Nanobody substitutions against muconolactone Delta-isomerase

The target is muconolactone Delta-isomerase from Variovorax.

Target sequence: MQFMLNIDFTMPAHFTPQEALALRGLENAHALALMEQKVLLGIWRVVGRTSNFSLWQAPTLEALHATLSALPMFPFMKIQVTPLIEHPVAAAFAQHHEGGLA

Starting nanobody, numbered sequentially along the chain: QVQLVESGGGLVRPGGSLRLSCAASGSISSFLAMGWYRQAPGKQRELVARIFRDGTTAYADSVKGRFTISRDNAKNAVYLQMNSLKPEDTAVYYCNAIPSRREAPEYWGQGTQVTVSS

Co-folded model of the target and the binder:
Amino acid sequence: MQFMLNIDFTMPAHFTPQEALALRGLENAHALALMEQKVLLGIWRVVGRTSNFSLWQAPTLEALHATLSALPMFPFMKIQVTPLIEHPVAAAFAQHHEGGLA
Amino acid sequence: QVQLVESGGGLVRPGGSLRLSCAASGSISSFLAMGWYRQAPGKQRELVARIFRDGTTAYADSVKGRFTISRDNAKNAVYLQMNSLKPEDTAVYYCNAIPSRREAPEYWGQGTQVTVSS
Repeated sequence: MQFMLNIDFTMPAHFTPQEALALRGLENAHALALMEQKVLLGIWRVVGRTSNFSLWQAPTLEALHATLSALPMFPFMKIQVTPLIEHPVAAAFAQHHEGGLA
Repeated sequence: QVQLVESGGGLVRPGGSLRLSCAASGSISSFLAMGWYRQAPGKQRELVARIFRDGTTAYADSVKGRFTISRDNAKNAVYLQMNSLKPEDTAVYYCNAIPSRREAPEYWGQGTQVTVSS
């Protein structure tokens, strides 16, 4: 199953720049691992904000929640989840171009 | 729900060393981060050192190279090794813990006094 997430977060107000950098580094390392596992399929910065839109793959809602809950920045996230299905145009394109990647 | 108890404070001469300990009443392996703050009389509480679950650390500029934070998950403890102490390090030192759960409050200890004077 695929999901588009809109994730917004607020760093704790008392964090120094060094603490914020360390936490972001830890989060980024987890996100890269999830991309290697094809659980996180894409991630985009919202221009001018610290939020993102990201494309996730999980077999169930429970699996998605468990994965998100393990992220270092989870305590500071506001998450909107939009479930997705394959669009007929994407399916048609993949059939004609033998290599459509997911 | 989790209690943090600091120990190891005291009086030390300039250039001396102290090791602070923070014992938790429960498992610290589930915390996102633990840290040390300090507050001198008439000053705001400030970060001294932070350690994250993966071992990544952050230090205040004023203590870099002199202080080292570490954790021992088996003992449910966090430590602050303080070397080359200066009179400016005189403060009450507080242990802090940040849970991994959403909307959970941070935990604070009661503090331990460190006094650096001749």

Every structure and every shift in binding described here comes from computation, and none has been checked by experiment.

Next to the starting design, the R101I/R102F mutant is predicted to bind worse. Both arginines sit in the binder's CDR3. R101 only grazes target P75, whereas R102 packs against target F74 and P75 and hydrogen-bonds to the backbone of M77. Phenylalanine cannot make that bond, which may explain the loss, but the mutant has no reliable modelled pose to check. The starting design remains the current lead.

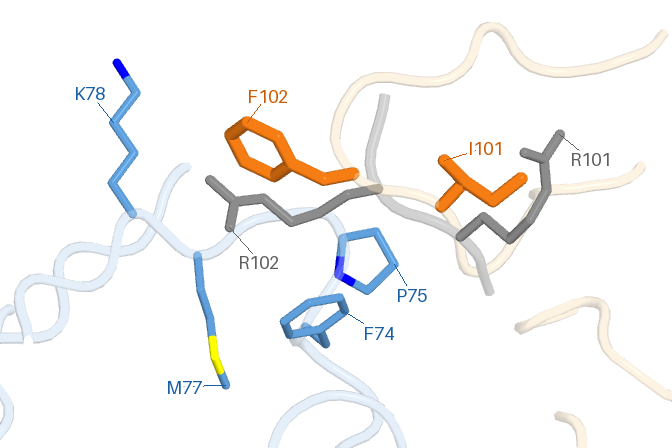
R102F and R101I near target F74, P75 and M77, with old side chains gray, new ones orange and target residues blue. Here and below, any dashes link polar atoms that lie close in one sampled model; only those that persist from model to model count as bonds in the text.

Under R53Y with R102S, predicted affinity goes down. Binder R53, in CDR2, lies just within reach of target A70 and P72. Serine at 102 is probably too short to replace arginine's packing or reach the M77 backbone, though with the pose uncertain, neither substitution can be singled out.

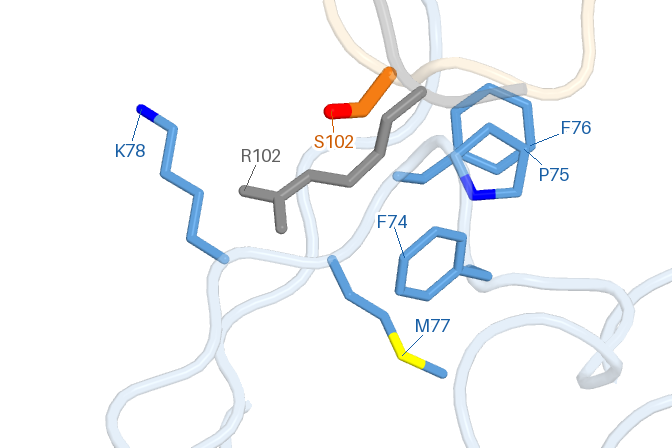
R102S beside target F74, P75, F76 and M77.

For F52L with P99I, the prediction is much poorer binding. The binder's CDR2 residue F52 rests on target F15, A22 and L23, while P99 in CDR3 skims P75. No convincing pose emerges. Leucine may cover the hydrophobic patch less fully than a ring does, and removing proline may loosen the loop.

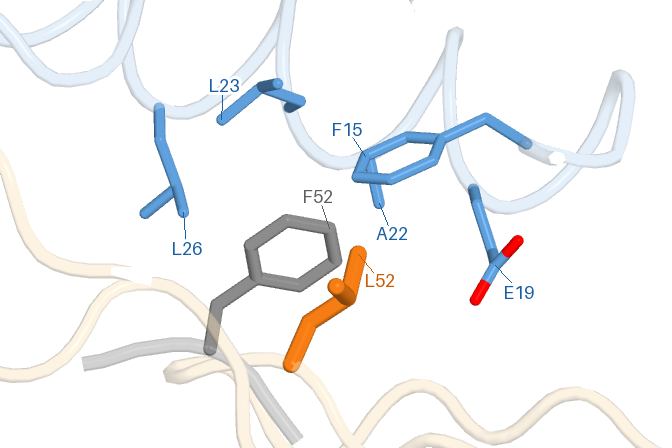
F52L among target F15, A22, L23 and L26.

R101W with R102Y gives a worse binder in the prediction. The mutant cannot be placed with confidence. Aromatic rings might seem natural partners for target F74 and P75, but these are unlikely to reproduce the way binder R102 combines packing with a flexible reach to the M77 backbone.

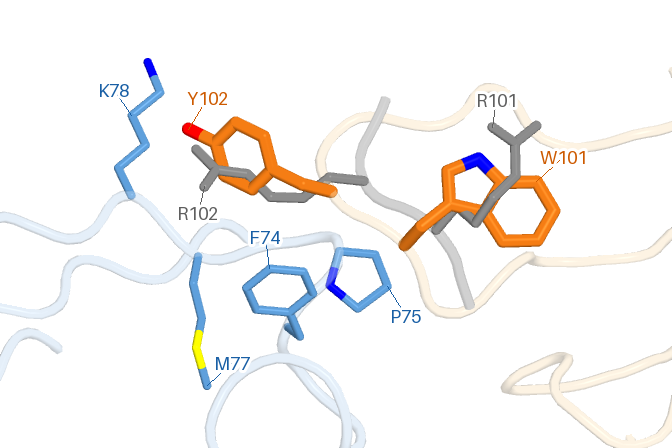
R102Y and R101W near target F74, P75 and M77.

With A58V alone, the binder's predicted affinity rises. This CDR2 position packs against target Q18 and E19 both before and after. Those helix residues have polar tips but aliphatic stems, and valine's extra methyl groups plausibly fit against the stems more snugly. This mutant becomes the current lead.

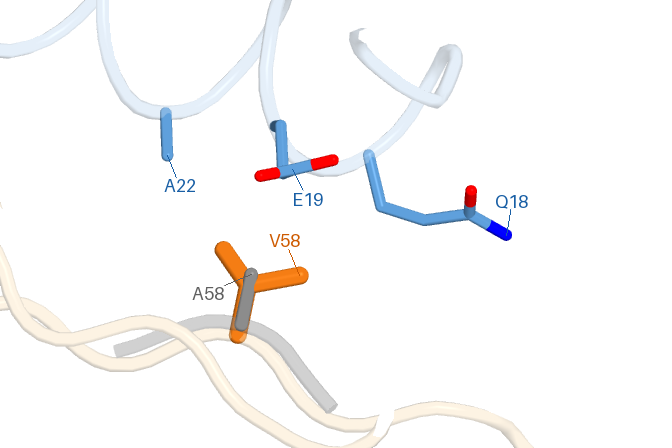
A58V against target Q18, E19 and A22.

Compared with the current lead, L32Y/P99L is expected to bind far worse. Binder L32, in CDR1, nestles against target L23, P72 and F76, where a larger ring with a hydroxyl may not fit. The proline near target P75 is also gone again. Without a dependable pose, either explanation remains open.

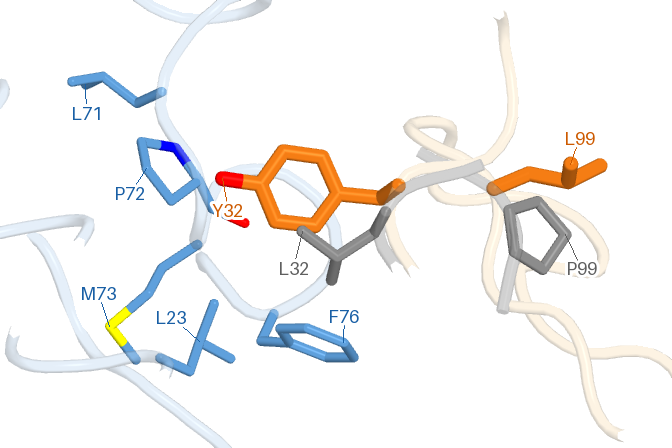
L32Y and P99L near target L23, P72 and F76.

Under R50V with V58Y, computed affinity drops sharply. Binder R50, in CDR2, packs on target E19 and forms a salt bridge with it, which valine cannot do. Tyrosine at 58 may also crowd target Q18 and E19, although the modelling finds no trustworthy pose for the pair.

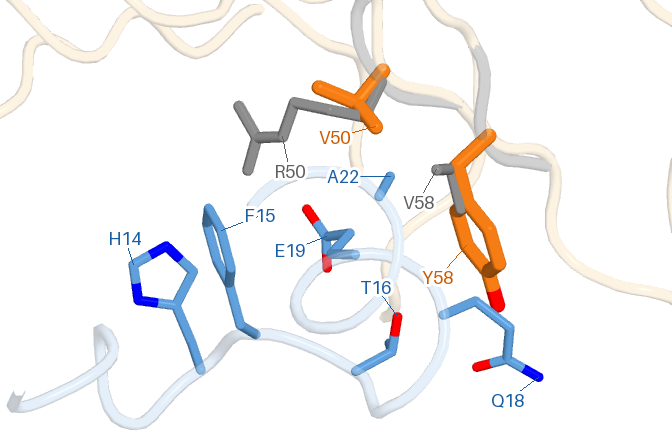
V58Y and R50V, laid onto the earlier design's pose, near target Q18, E19 and A22.

The predicted result of F52L with D54N is much poorer binding. In the current lead, binder F52 spans target A22, L23 and L26, and its CDR2 neighbour D54 leans on L26. The mutant's placement is unresolved. Both mutants containing F52L fare badly, which casts suspicion on losing the ring, but asparagine also removes a charge whose role is not tested separately.

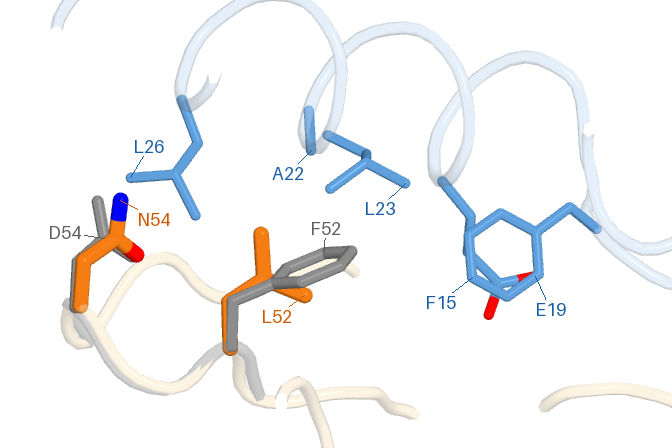
F52L and D54N, laid onto the earlier design's pose, near target A22, L23 and L26.

R50Y with S100F makes a far worse binder by prediction, again with no settled pose. Binder S100, in CDR3, has only a glancing contact with target P75, and phenylalanine adds considerable bulk there. Tyrosine at 50, like valine, cannot pair its charge with target E19. The missing salt bridge is a plausible common cause, though each mutant carries another substitution.

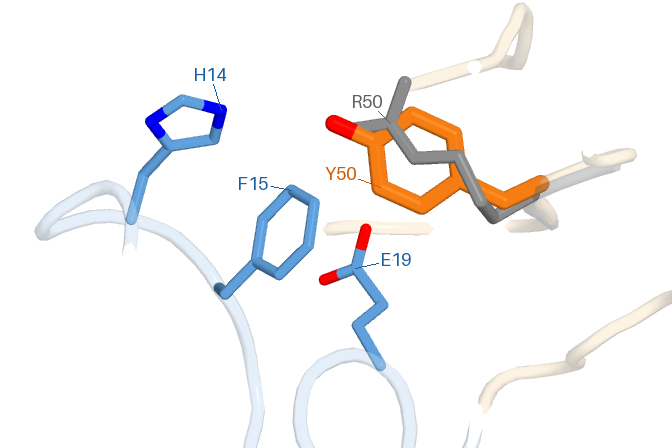
R50Y, laid onto the earlier design's pose, near target H14, F15 and E19.

When R53F is introduced alone, predicted affinity holds about steady. In the current lead, binder R53 hydrogen-bonds to the backbone of target A70. Phenylalanine gives that up and packs on target H30 and P72, apparently an even trade. The current lead keeps its arginine.

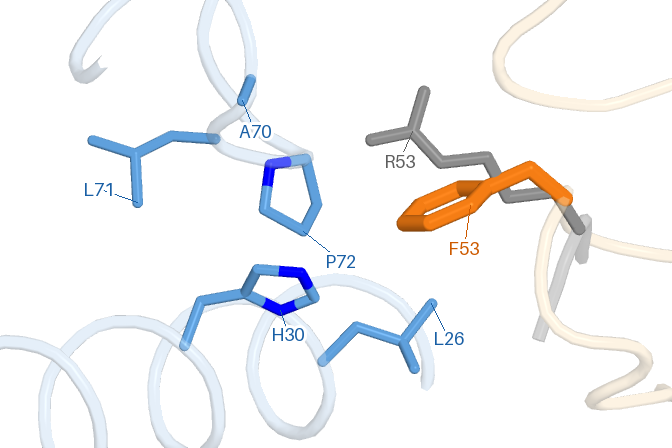
R53F near target H30, A70 and P72.

Set beside the current lead, the E103Q/A104G mutant is predicted to bind better. Neither CDR3 residue had a lasting target contact. Now binder Q103 packs on target P75 and hydrogen-bonds to the backbone at F74 and M77. Binder R102 lets go of those same residues, and R101 gains packing on target A70.

Glutamine's amide can donate hydrogen bonds to backbone carbonyls, as a charged glutamate cannot. G104 makes no steady contact in this model but may let the loop turn into place, so the credit cannot be divided. Both substitutions enter the current lead.

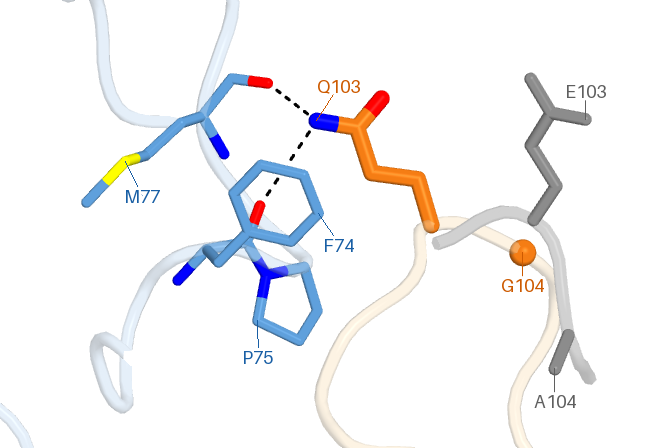
E103Q and A104G beside target F74, P75 and M77.

Under R53G with P99A, modelled affinity goes down. Glycine loses binder R53's hydrogen bond to the target A70 backbone and, unlike phenylalanine, offers no packing in return. A99 brushes target P75 just as proline did, so any cost there may lie in loop flexibility. Framework W108 picks up target H14, but the mutant is not retained.

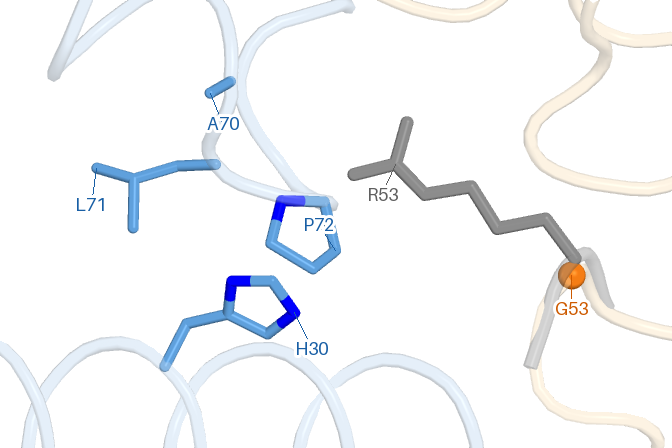
R53G near target H30, A70 and P72.

For D54V with V58N, the computed verdict is much poorer binding. Binder D54 had packed on target L26, and V58 on Q18 and E19. Asparagine puts a polar amide where a small hydrophobic group was favored, which could be costly. Valine beside L26 looks reasonable chemically, but there is no reliable pose from which to judge either.

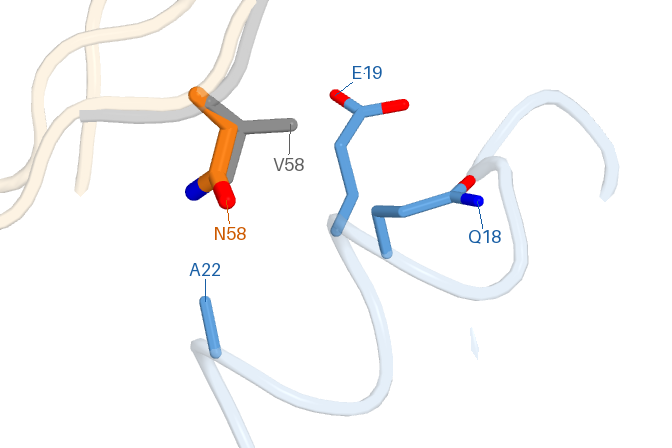
V58N, laid onto the earlier design's pose, beside target Q18, E19 and A22.

A33S with P105E yields a far better binder in the prediction. Neither position, in CDR1 and CDR3 respectively, holds a steady target contact before or after. Elsewhere, the binder's framework Y37 gains a hydrogen bond to target H14, R101 gains one to target S69, and R50 packs on target F15 as F52 leaves it. The loops may be settling differently, but the contacts do not show how either substitution causes this. Both are carried into the current lead.

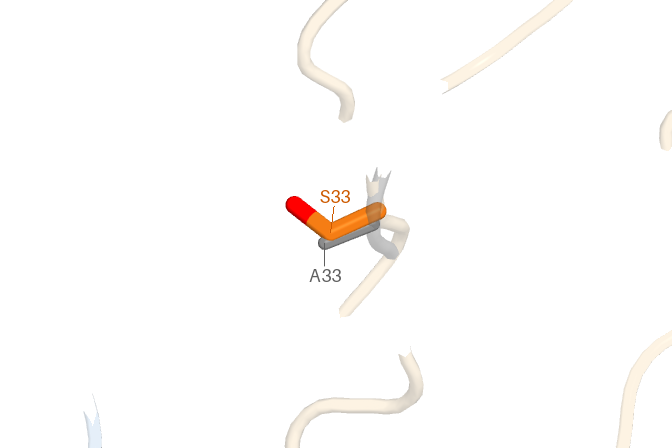
A33S, with no target residue close enough to be drawn.

With F52V alone, predicted affinity falls. Binder F52 covered target A22, L23 and L26, whereas valine reaches only L23. This isolates the position and agrees with the leucine mutants: hydrophobicity alone seems insufficient, and the helix face appears to need the breadth of a ring.

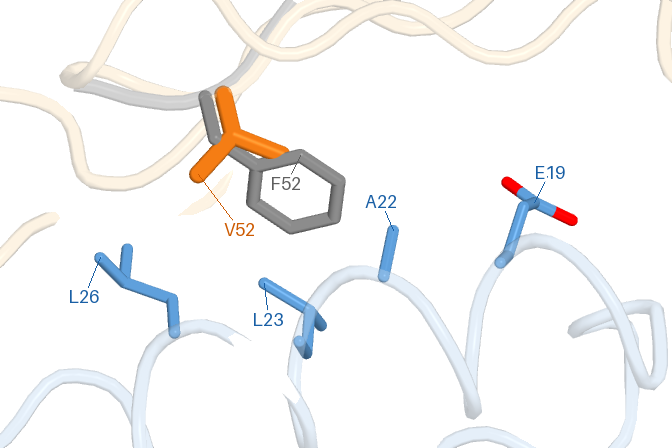
F52V facing target A22, L23 and L26.

Relative to the current lead, I98V/R101F is expected to bind far worse. Binder I98, in CDR3, packs on target F15, P75 and F76, and the shorter valine keeps only F76. Binder R101 hydrogen-bonds to target S69 and packs on S69 and A70, while phenylalanine merely grazes S69 and F74. Target H14 also loses its hydrogen bond with binder Y37 and its packing with E106, suggesting that the disturbance spreads. Neither substitution is kept.

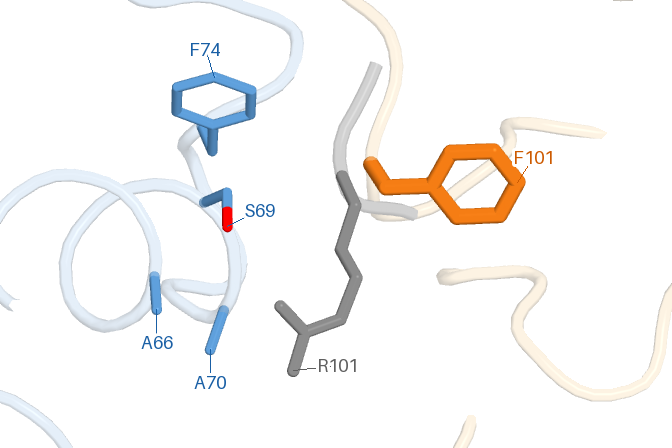
R101F near target S69, A70 and F74.

The best design overall carries A33S, A58V, E103Q, A104G and P105E. It has a confidently modelled interface and is predicted to bind far better than the starting nanobody.

Final sequence: QVQLVESGGGLVRPGGSLRLSCAASGSISSFLSMGWYRQAPGKQRELVARIFRDGTTVYADSVKGRFTISRDNAKNAVYLQMNSLKPEDTAVYYCNAIPSRRQGEEYWGQGTQVTVSS

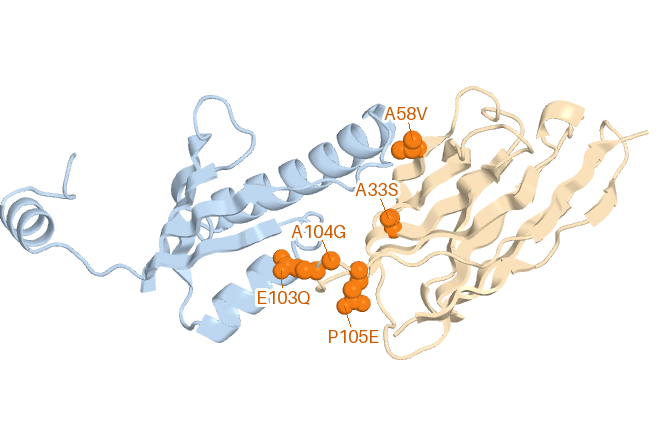
The final complex, with the target pale blue, the binder pale orange and side chains that differ from the start as orange spheres.

The predictions favor a binder that covers the target's hydrophobic patch with closely fitted side chains: an aromatic ring at 52 over A22, L23 and L26, leucine at 32 against L23, P72 and F76, and isoleucine at 98 against F15, P75 and F76. Around that patch, they favor binder R50 paired with target E19, a compact valine at 58 against Q18 and E19, and binder Y37 and E106 hydrogen-bonded to target H14.

In CDR3, the preferred arrangement has R101 bonded to target S69 and Q103 to the backbone of target F74 and M77. In the final model, binder G104 adds a backbone hydrogen bond with target P75. S33 and E105 are favored as a pair despite making no steady contact, and position 53 accepts arginine or phenylalanine.

The clearest thing to avoid is shrinking binder F52. On the less certain evidence of paired substitutions, the predictions also discourage removing the charge at 50, enlarging 32, placing tyrosine or asparagine at 58, shortening I98, replacing P99, and exchanging the CDR3 arginines for hydrophobic side chains.